# Nanobody contacts on a SET domain methyltransferase

The nanobody covers a surface of strands and loops, with a helical edge, on a SET domain-containing protein-lysine N-methyltransferase from a Chitinophagaceae bacterium. Aromatic and aliphatic side chains lie among acidic ones there. All structures and binding effects described here are computed rather than measured.

Target sequence: MLTQTAAAQGRTIISSHGNTAVWEDQANGQRALYAASAIDAGACIAEFHAAAIMHTPSYLTVQKDDDEHIHLSPAHLQYVNHSCAPNAFFDTTYMSLIALKPIAAGEEITFFYPSSEWDMAQSFSCRCGSEQCLGEIKGAAHLPADVLIRYHLTDYINRKIQQSCSERH

Starting nanobody: DVQLVESGGGVVQPGGSLRLSCVASGYVSSIYVIGWYRQAPGKEREKVAHIRSDGSPKYADSAKGRFTISRDESKNTVYLQMNSLRPEDTAAYYCRAGTTTRPLYYWGQGTLVTVSS

Structure prediction before any mutation:
Amino acid sequence: MLTQTAAAQGRTIISSHGNTAVWEDQANGQRALYAASAIDAGACIAEFHAAAIMHTPSYLTVQKDDDEHIHLSPAHLQYVNHSCAPNAFFDTTYMSLIALKPIAAGEEITFFYPSSEWDMAQSFSCRCGSEQCLGEIKGAAHLPADVLIRYHLTDYINRKIQQSCSERH
Amino acid sequence: DVQLVESGGGVVQPGGSLRLSCVASGYVSSIYVIGWYRQAPGKEREKVAHIRSDGSPKYADSAKGRFTISRDESKNTVYLQMNSLRPEDTAAYYCRAGTTTRPLYYWGQGTLVTVSS
Repeated sequence: MLTQTAAAQGRTIISSHGNTAVWEDQANGQRALYAASAIDAGACIAEFHAAAIMHTPSYLTVQKDDDEHIHLSPAHLQYVNHSCAPNAFFDTTYMSLIALKPIAAGEEITFFYPSSEWDMAQSFSCRCGSEQCLGEIKGAAHLPADVLIRYHLTDYINRKIQQSCSERH
Repeated sequence: DVQLVESGGGVVQPGGSLRLSCVASGYVSSIYVIGWYRQAPGKEREKVAHIRSDGSPKYADSAKGRFTISRDESKNTVYLQMNSLRPEDTAAYYCRAGTTTRPLYYWGQGTLVTVSS
């Protein structure tokens, strides 16, 4: 079933991780994490920890604090891509990737990069295709409050927002 | 909306035990995790333990071996069993629910634990 679904979408399965799998797009080689079976809202998709802690960000890290950028373990979590309409959340307080809504088998698992990244070193143009797409993704520091309120944000990002408001007074 | 009510705090002697309860109500199906936190006078609030909705527990180093977090799904209640209590465990204890809704987190109002001879 899952192998037939991936092939029908022009993708190959690279690796399997419980109820998820990494798929590679046959046309461009891009990789993403997909649900291998349906995932309920609130389910823990994966626990994670810091395989390494870096003081500067990279495209492979998730930010946990001002000077704390972690390489994810297990490593396949690096393939969770950005969406402006995400279905998952990297909760860096409880170190768990959580489903925010039901995720169907064969659906890509995505998170909102600014939910953990304050001021990204490398911005990018989002191609998620959602009606609410923000266009350019630069981190939470670059988003107005009426946009940020629409998303689940880590404790770190919420703290940075509060600090930003206090400093302007 | 989710509401949390803590209970079970009190005064105990060193070496004693207490069982804290956190009763959740409202949109409880949105809860993916409940954590116990504590704040001693003059200190920052810190996580003591948490339990995911699937029953998986985790503990801070200060709690390992002495505290046990558990849940009774039928009562929407999470417990913190605290054994071998020490004076440094004196704090206000709070539970927090992490949810799939907004706001992401909901706090209880706390219950006071005092460990003194």

Numbering is sequential along each chain, with no antibody scheme. Substitutions are always in the binder, and each variant is compared with the parent sequence, the best design so far.

At the start, binder Val33, Tyr37, Lys47, His50, Arg96 and Tyr105 surround target Tyr94. Binding loop CDR1 lies near target Asp91, CDR2 meets target Glu47, and CDR3 runs past target His152.

## The binding loops and the acidic side chains

What happens with Tyr32 to Asn, Ser53 to Pro, Arg102 to Lys and Tyr105 to Phe? The variant is a far poorer predicted binder and cannot be placed reliably. Both parent tyrosines hydrogen-bond to target Asp91. Phe lacks the hydroxyl and Asn is much shorter, so those bonds are probably lost.

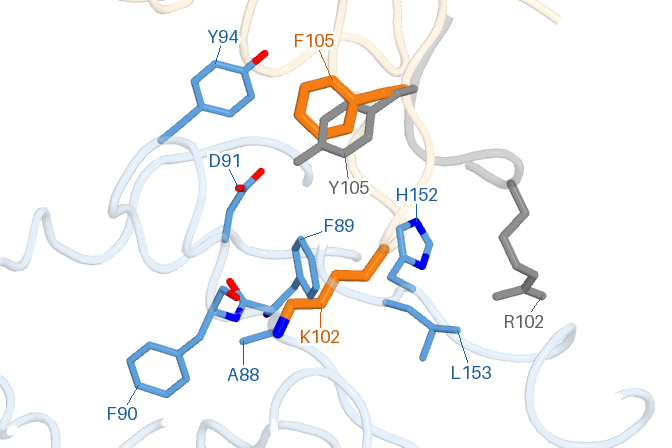
Arg102 to Lys and Tyr105 to Phe are overlaid on the parent pose, with old side chains gray, new ones orange and target residues, including Asp91, Tyr94 and His152, blue. Here and below, any dashes link polar atoms that lie close in one sampled model; the text counts only contacts that most of the models share.

How do Ser56 to Lys, Lys58 to Thr, Arg96 to Lys and Arg102 to Asn fare? They bring a large predicted loss, with no dependable pose. In the parent, Lys58 forms a salt bridge with target Glu47, and Arg96 with target Asp155. Thr carries no charge, and Lys may not reproduce arginine's geometry.

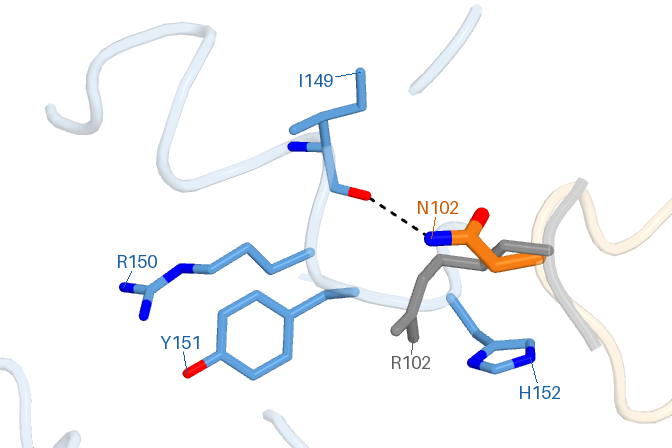
Arg102 to Asn is shown beside target Ile149, Arg150, Tyr151 and His152.

What follows from Arg96 to Ser, Leu104 to Tyr and Tyr105 to Trp? They are expected to reduce affinity sharply. The placement is uncertain, but Ser seems too short to link target Tyr94 and Asp155 as Arg96 does, and the larger rings may fit poorly near target Phe89 and Asp91.

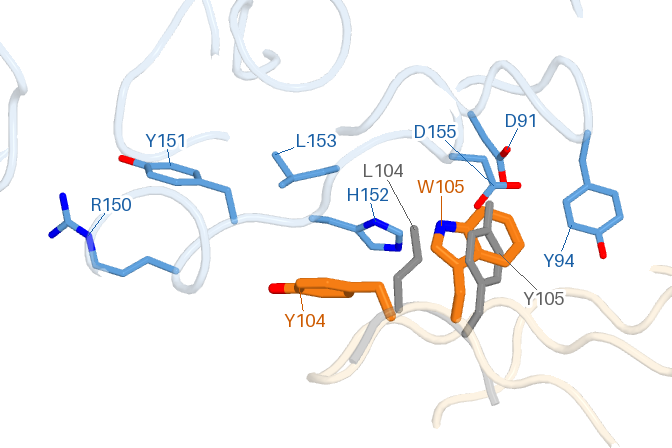
Leu104 to Tyr and Tyr105 to Trp appear with target Asp91, Tyr94 and His152.

What do Tyr32 to Trp, Gly35 to Asp and Thr99 to Val do? This variant is expected to be a much weaker binder, and its pose is unresolved. Trp may not fit where Tyr32 rests against target Gly42 and Ile98. Asp could also bury a charge near target Tyr94, which Gly35 only grazes.

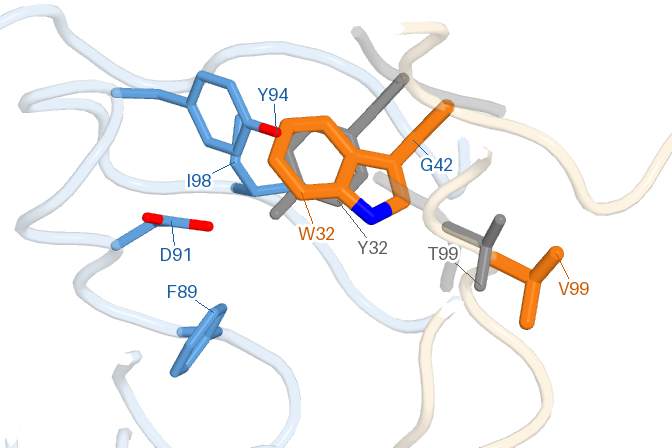
Tyr32 to Trp and Thr99 to Val are drawn with target Gly42, Asp91 and Ile98.

How does pairing Tyr32 to Met with Arg96 to Trp turn out? It is far inferior by the score, without a trustworthy complex. The parent residues make polar links to target Asp91 and Asp155, respectively, which these largely hydrophobic replacements are unlikely to preserve.

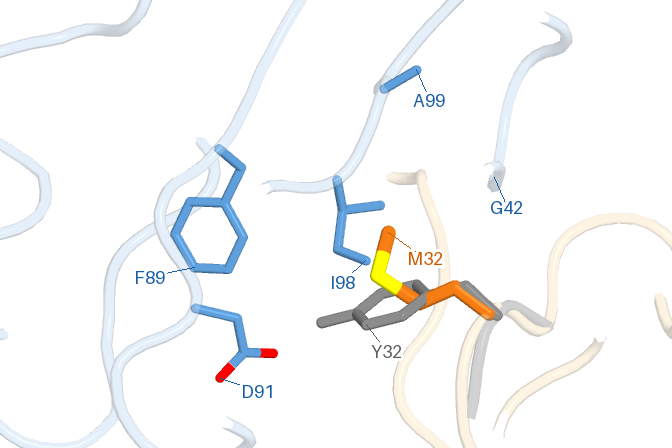
Tyr32 to Met is overlaid on the parent pose near target Gly42, Asp91 and Ile98.

## The flanks at target Cys44 and His152

What comes of Arg52 to Leu, Ser53 to Met and Arg102 to Gln? The variant is a better predicted binder and becomes the parent sequence. Leu52 gives up arginine's salt bridge to target Glu47 but still lies against Cys44 and Glu47, suggesting that packing suffices here. Met53 makes no lasting contact. Gln102 trades hydrogen bonds to the backbone of target Ile149 and Arg150 for a bond to that of Tyr151, and leans on His152. No substitution can be credited alone.

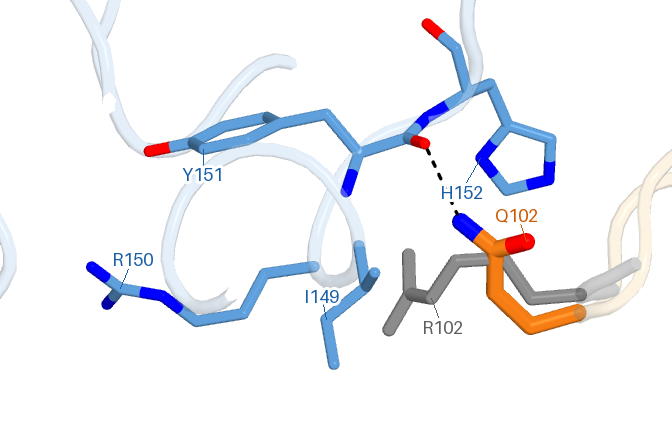
Arg102 to Gln is shown with target Ile149 through His152.

## Around target Asp91 and Tyr94

What is the effect of Arg96 to Tyr, Thr101 to Ile and Tyr105 to Phe? A large predicted loss follows, and the binding mode is unclear. Thr101 bonds to target His152 through its backbone, which Ile retains. Likelier causes are the missing charge opposite target Asp155 and the missing hydroxyl opposite Asp91.

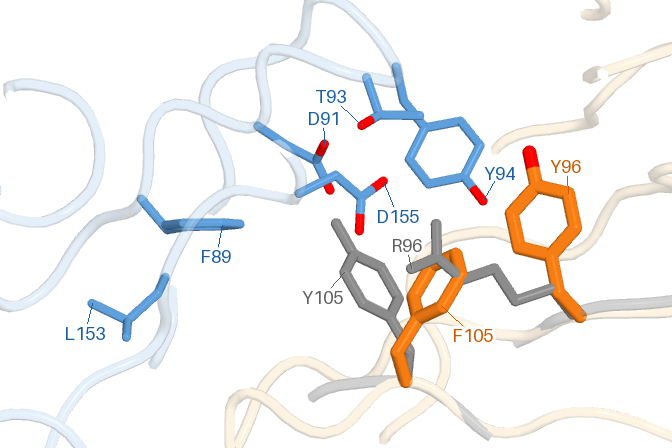
Arg96 to Tyr and Tyr105 to Phe are superimposed on the parent pose beside target Asp91, Tyr94 and Asp155.

Where do Tyr32 to His, Thr101 to Ala and Tyr105 to Gln lead? They give a much poorer predicted binder with no settled orientation. His and Gln can donate hydrogen bonds, but may not reach target Asp91 while also covering Ile98 and Tyr94 as the tyrosines do.

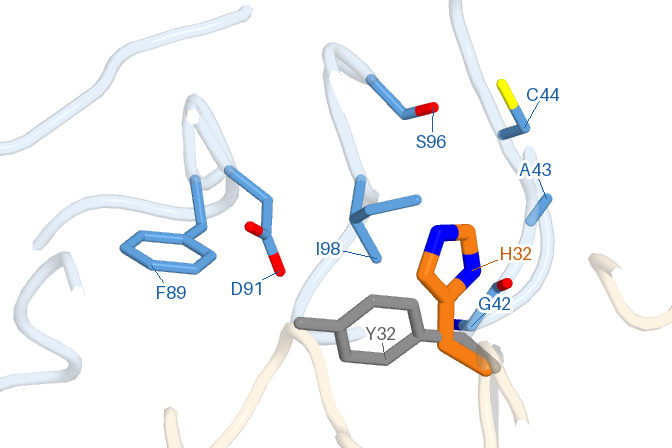
Tyr32 to His is laid onto the parent pose near target Gly42, Asp91 and Ile98.

What about Leu52 to Gly, Gly55 to Tyr, Leu104 to Arg and Tyr105 to Leu? These are expected to reduce affinity greatly. No reliable pose emerges, but Gly removes the side chain touching target Cys44, Arg puts charge where Leu104 meets target Phe89 and His152, and Leu105 has no hydroxyl for target Asp91.

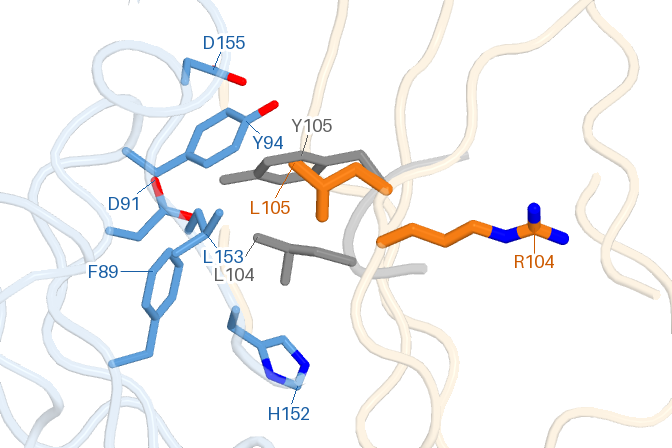
Leu104 to Arg and Tyr105 to Leu are overlaid on the parent pose with target Phe89, Asp91 and His152.

How do His50 to Tyr and Arg96 to Met compare with the parent? The pair is far inferior by the score, and its contacts are uncertain. Met cannot supply arginine's hydrogen bond to target Tyr94 or its salt bridge to Asp155. Tyr50 might also crowd the target ring that His50 touches.

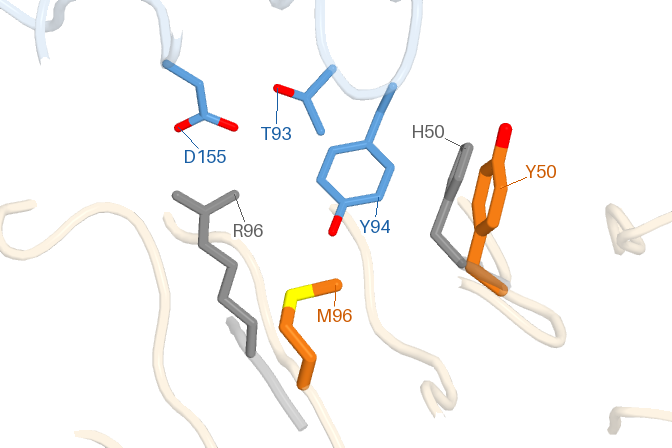
His50 to Tyr and Arg96 to Met appear beside target Thr93, Tyr94 and Asp155.

And how do His50 to Phe and Gln102 to Ser compare? They yield a predicted gain, and both are carried forward. Phe50 maintains the packing against target Tyr94, while Ser102 bonds through its backbone to target His152 in place of glutamine's contacts. Binder Lys47 gains a bond to the backbone of target Thr93, and binder Thr99 replaces Thr100 and Thr101 as a backbone partner of target His152. Leu52 loses touch with target Glu47. With so much shifting, the cause stays open.

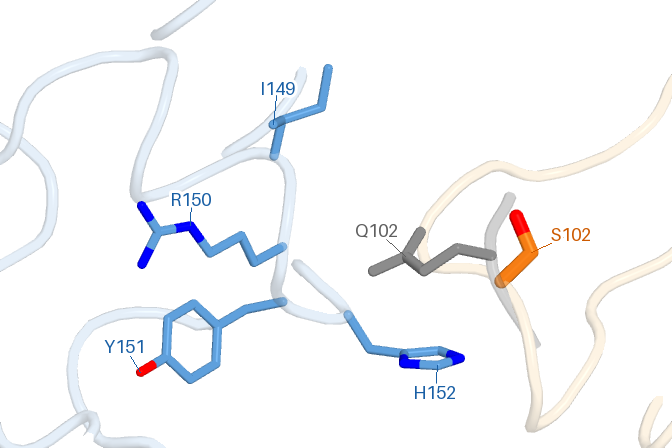
Gln102 to Ser is drawn against target Ile149 through His152.

## The CDR2 edge and the CDR3 loop

What results from Val33 to Tyr, Leu52 to Ala and Asp54 to Ser? The variant is expected to be a far weaker binder. Tyr33 loses valine's packing against target Tyr94, Ala52 touches that tyrosine instead of target Cys44, and Ser54 keeps only the bond to the Cys44 backbone. Binder Tyr32 and Ser56 gain contacts, but framework residues Tyr37 and Lys47 lose their hold on target Tyr94 and Thr93. The bulky new ring may disturb the pocket around Tyr94.

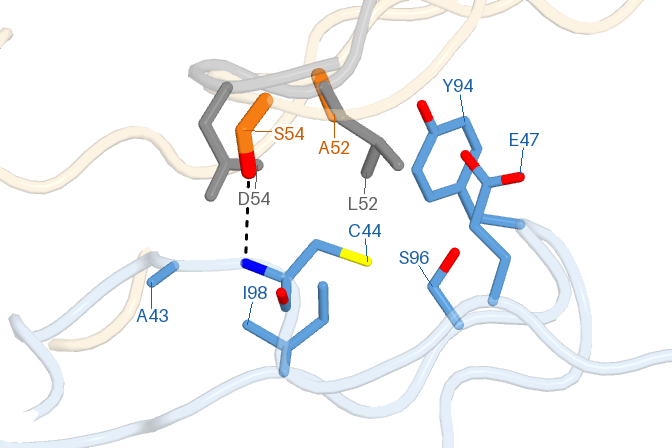
Leu52 to Ala and Asp54 to Ser are shown with target Cys44, Glu47 and Tyr94.

What if the substitutions are Val33 to Asp, Leu52 to Tyr and Asp54 to Asn? The predicted loss is large, with no credible placement. Asp33 puts a charge where valine meets target Tyr94, close to acidic Asp91, and Tyr52 may be too big for leucine's place against target Cys44.

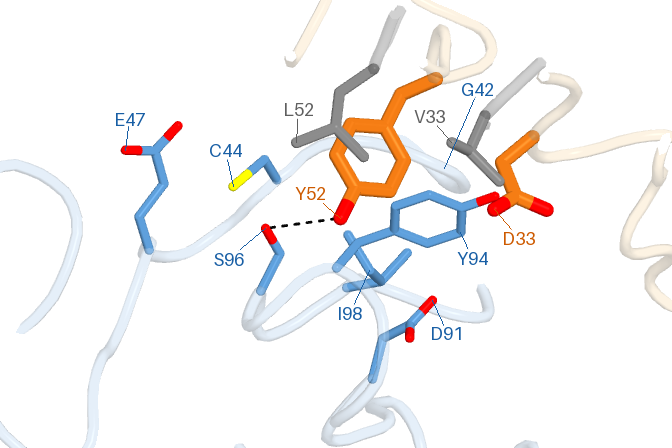
Val33 to Asp and Leu52 to Tyr appear with target Cys44, Asp91 and Tyr94.

How does the binder respond to Asp54 to Trp, Arg96 to Ser, Pro103 to Met and Tyr105 to Arg? It is a poorer predicted binder. Ser96 loses the bonds to target Tyr94 and Asp155. Trp54 rests on target Gly42 and Ala43 without the bond to Cys44, and Met103 adds contact with target Arg150. Arg105 forms salt bridges with target Asp91 and Asp155, which may partly compensate for removing Arg96.

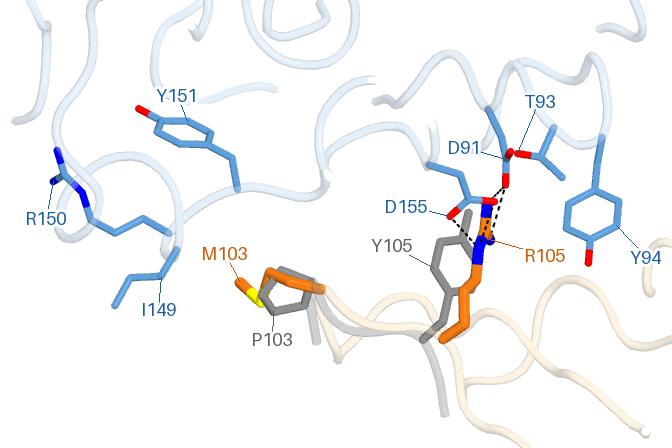
Pro103 to Met and Tyr105 to Arg are drawn with target Asp91, Arg150, Tyr151 and Asp155.

What happens with Phe50 to His, Met53 to Ala, Asp54 to Ser and Thr100 to Val? Together they are expected to enhance affinity, and all enter the parent sequence. Val100 touches target Leu100 as Thr did, and a methyl in place of the hydroxyl plausibly suits that nonpolar neighbour. His50 stays against target Tyr94, Ala53 brushes target Gly42, and Ser54 gives up aspartate's contacts with target Ala43 and Cys44. Target Glu47 gains packing from Leu52 and a hydrogen bond from Ser56. These contributions cannot be separated.

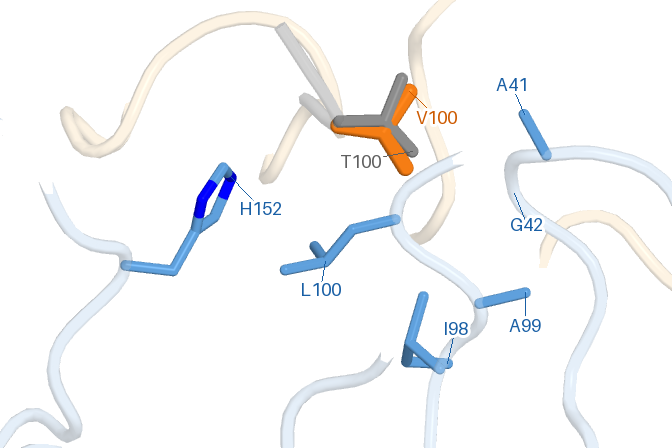
Thr100 to Val is shown near target Ile98, Leu100 and His152.

What do Tyr32 to Asp, Ser102 to Arg and Tyr105 to Gly bring? They bring a large predicted loss and an undetermined pose. Both hydroxyls that bond to target Asp91 disappear, Asp32 may repel that acid, and Gly105 offers no ring to target Tyr94.

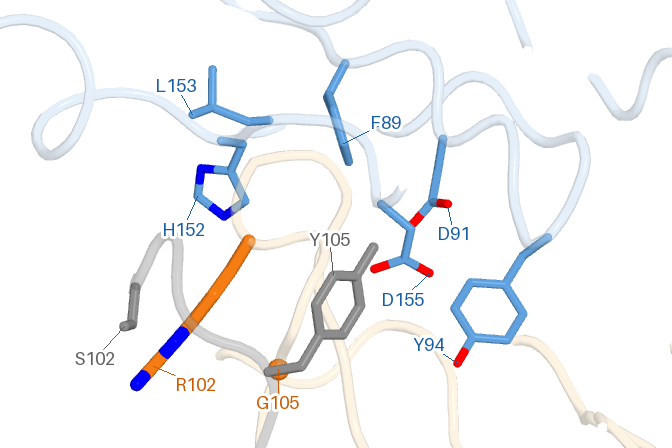
Ser102 to Arg and Tyr105 to Gly are superimposed on the parent pose beside target Asp91, Tyr94 and His152.

## The whole interface

The best design overall carries Arg52 to Leu, Ser53 to Ala, Asp54 to Ser, Thr100 to Val and Arg102 to Ser, with His50 restored. It is a far better predicted binder than the start, and its interface is modelled with confidence.

Final nanobody: DVQLVESGGGVVQPGGSLRLSCVASGYVSSIYVIGWYRQAPGKEREKVAHILASGSPKYADSAKGRFTISRDESKNTVYLQMNSLRPEDTAAYYCRAGTVTSPLYYWGQGTLVTVSS

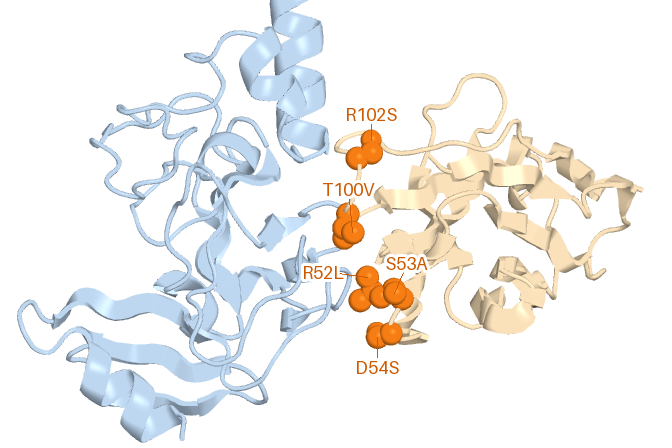
The final complex shows the target in pale blue and the binder in pale orange, with side chains that differ from the start as orange spheres.

The predictions favor enclosing target Tyr94 with a compact Val33, framework Tyr37 and Lys47, His or Phe at position 50, and an Arg96 that also reaches target Asp155. They favor tyrosines at binder positions 32 and 105, which combine ring packing with hydrogen bonds to target Asp91.

On the flanks, they favor Leu52 against target Cys44, polar Ser56 and positive Lys58 facing target Glu47, and nonpolar Val100 against target Leu100. A small Ser at position 102 suffices where the CDR3 backbone meets target His152.

The changes to avoid are replacing binder Tyr32, Arg96 or Tyr105, and putting bulk or negative charge at position 33. Every variant with such a change is a predicted loss, although each carries other substitutions too, so these preferences remain inferences.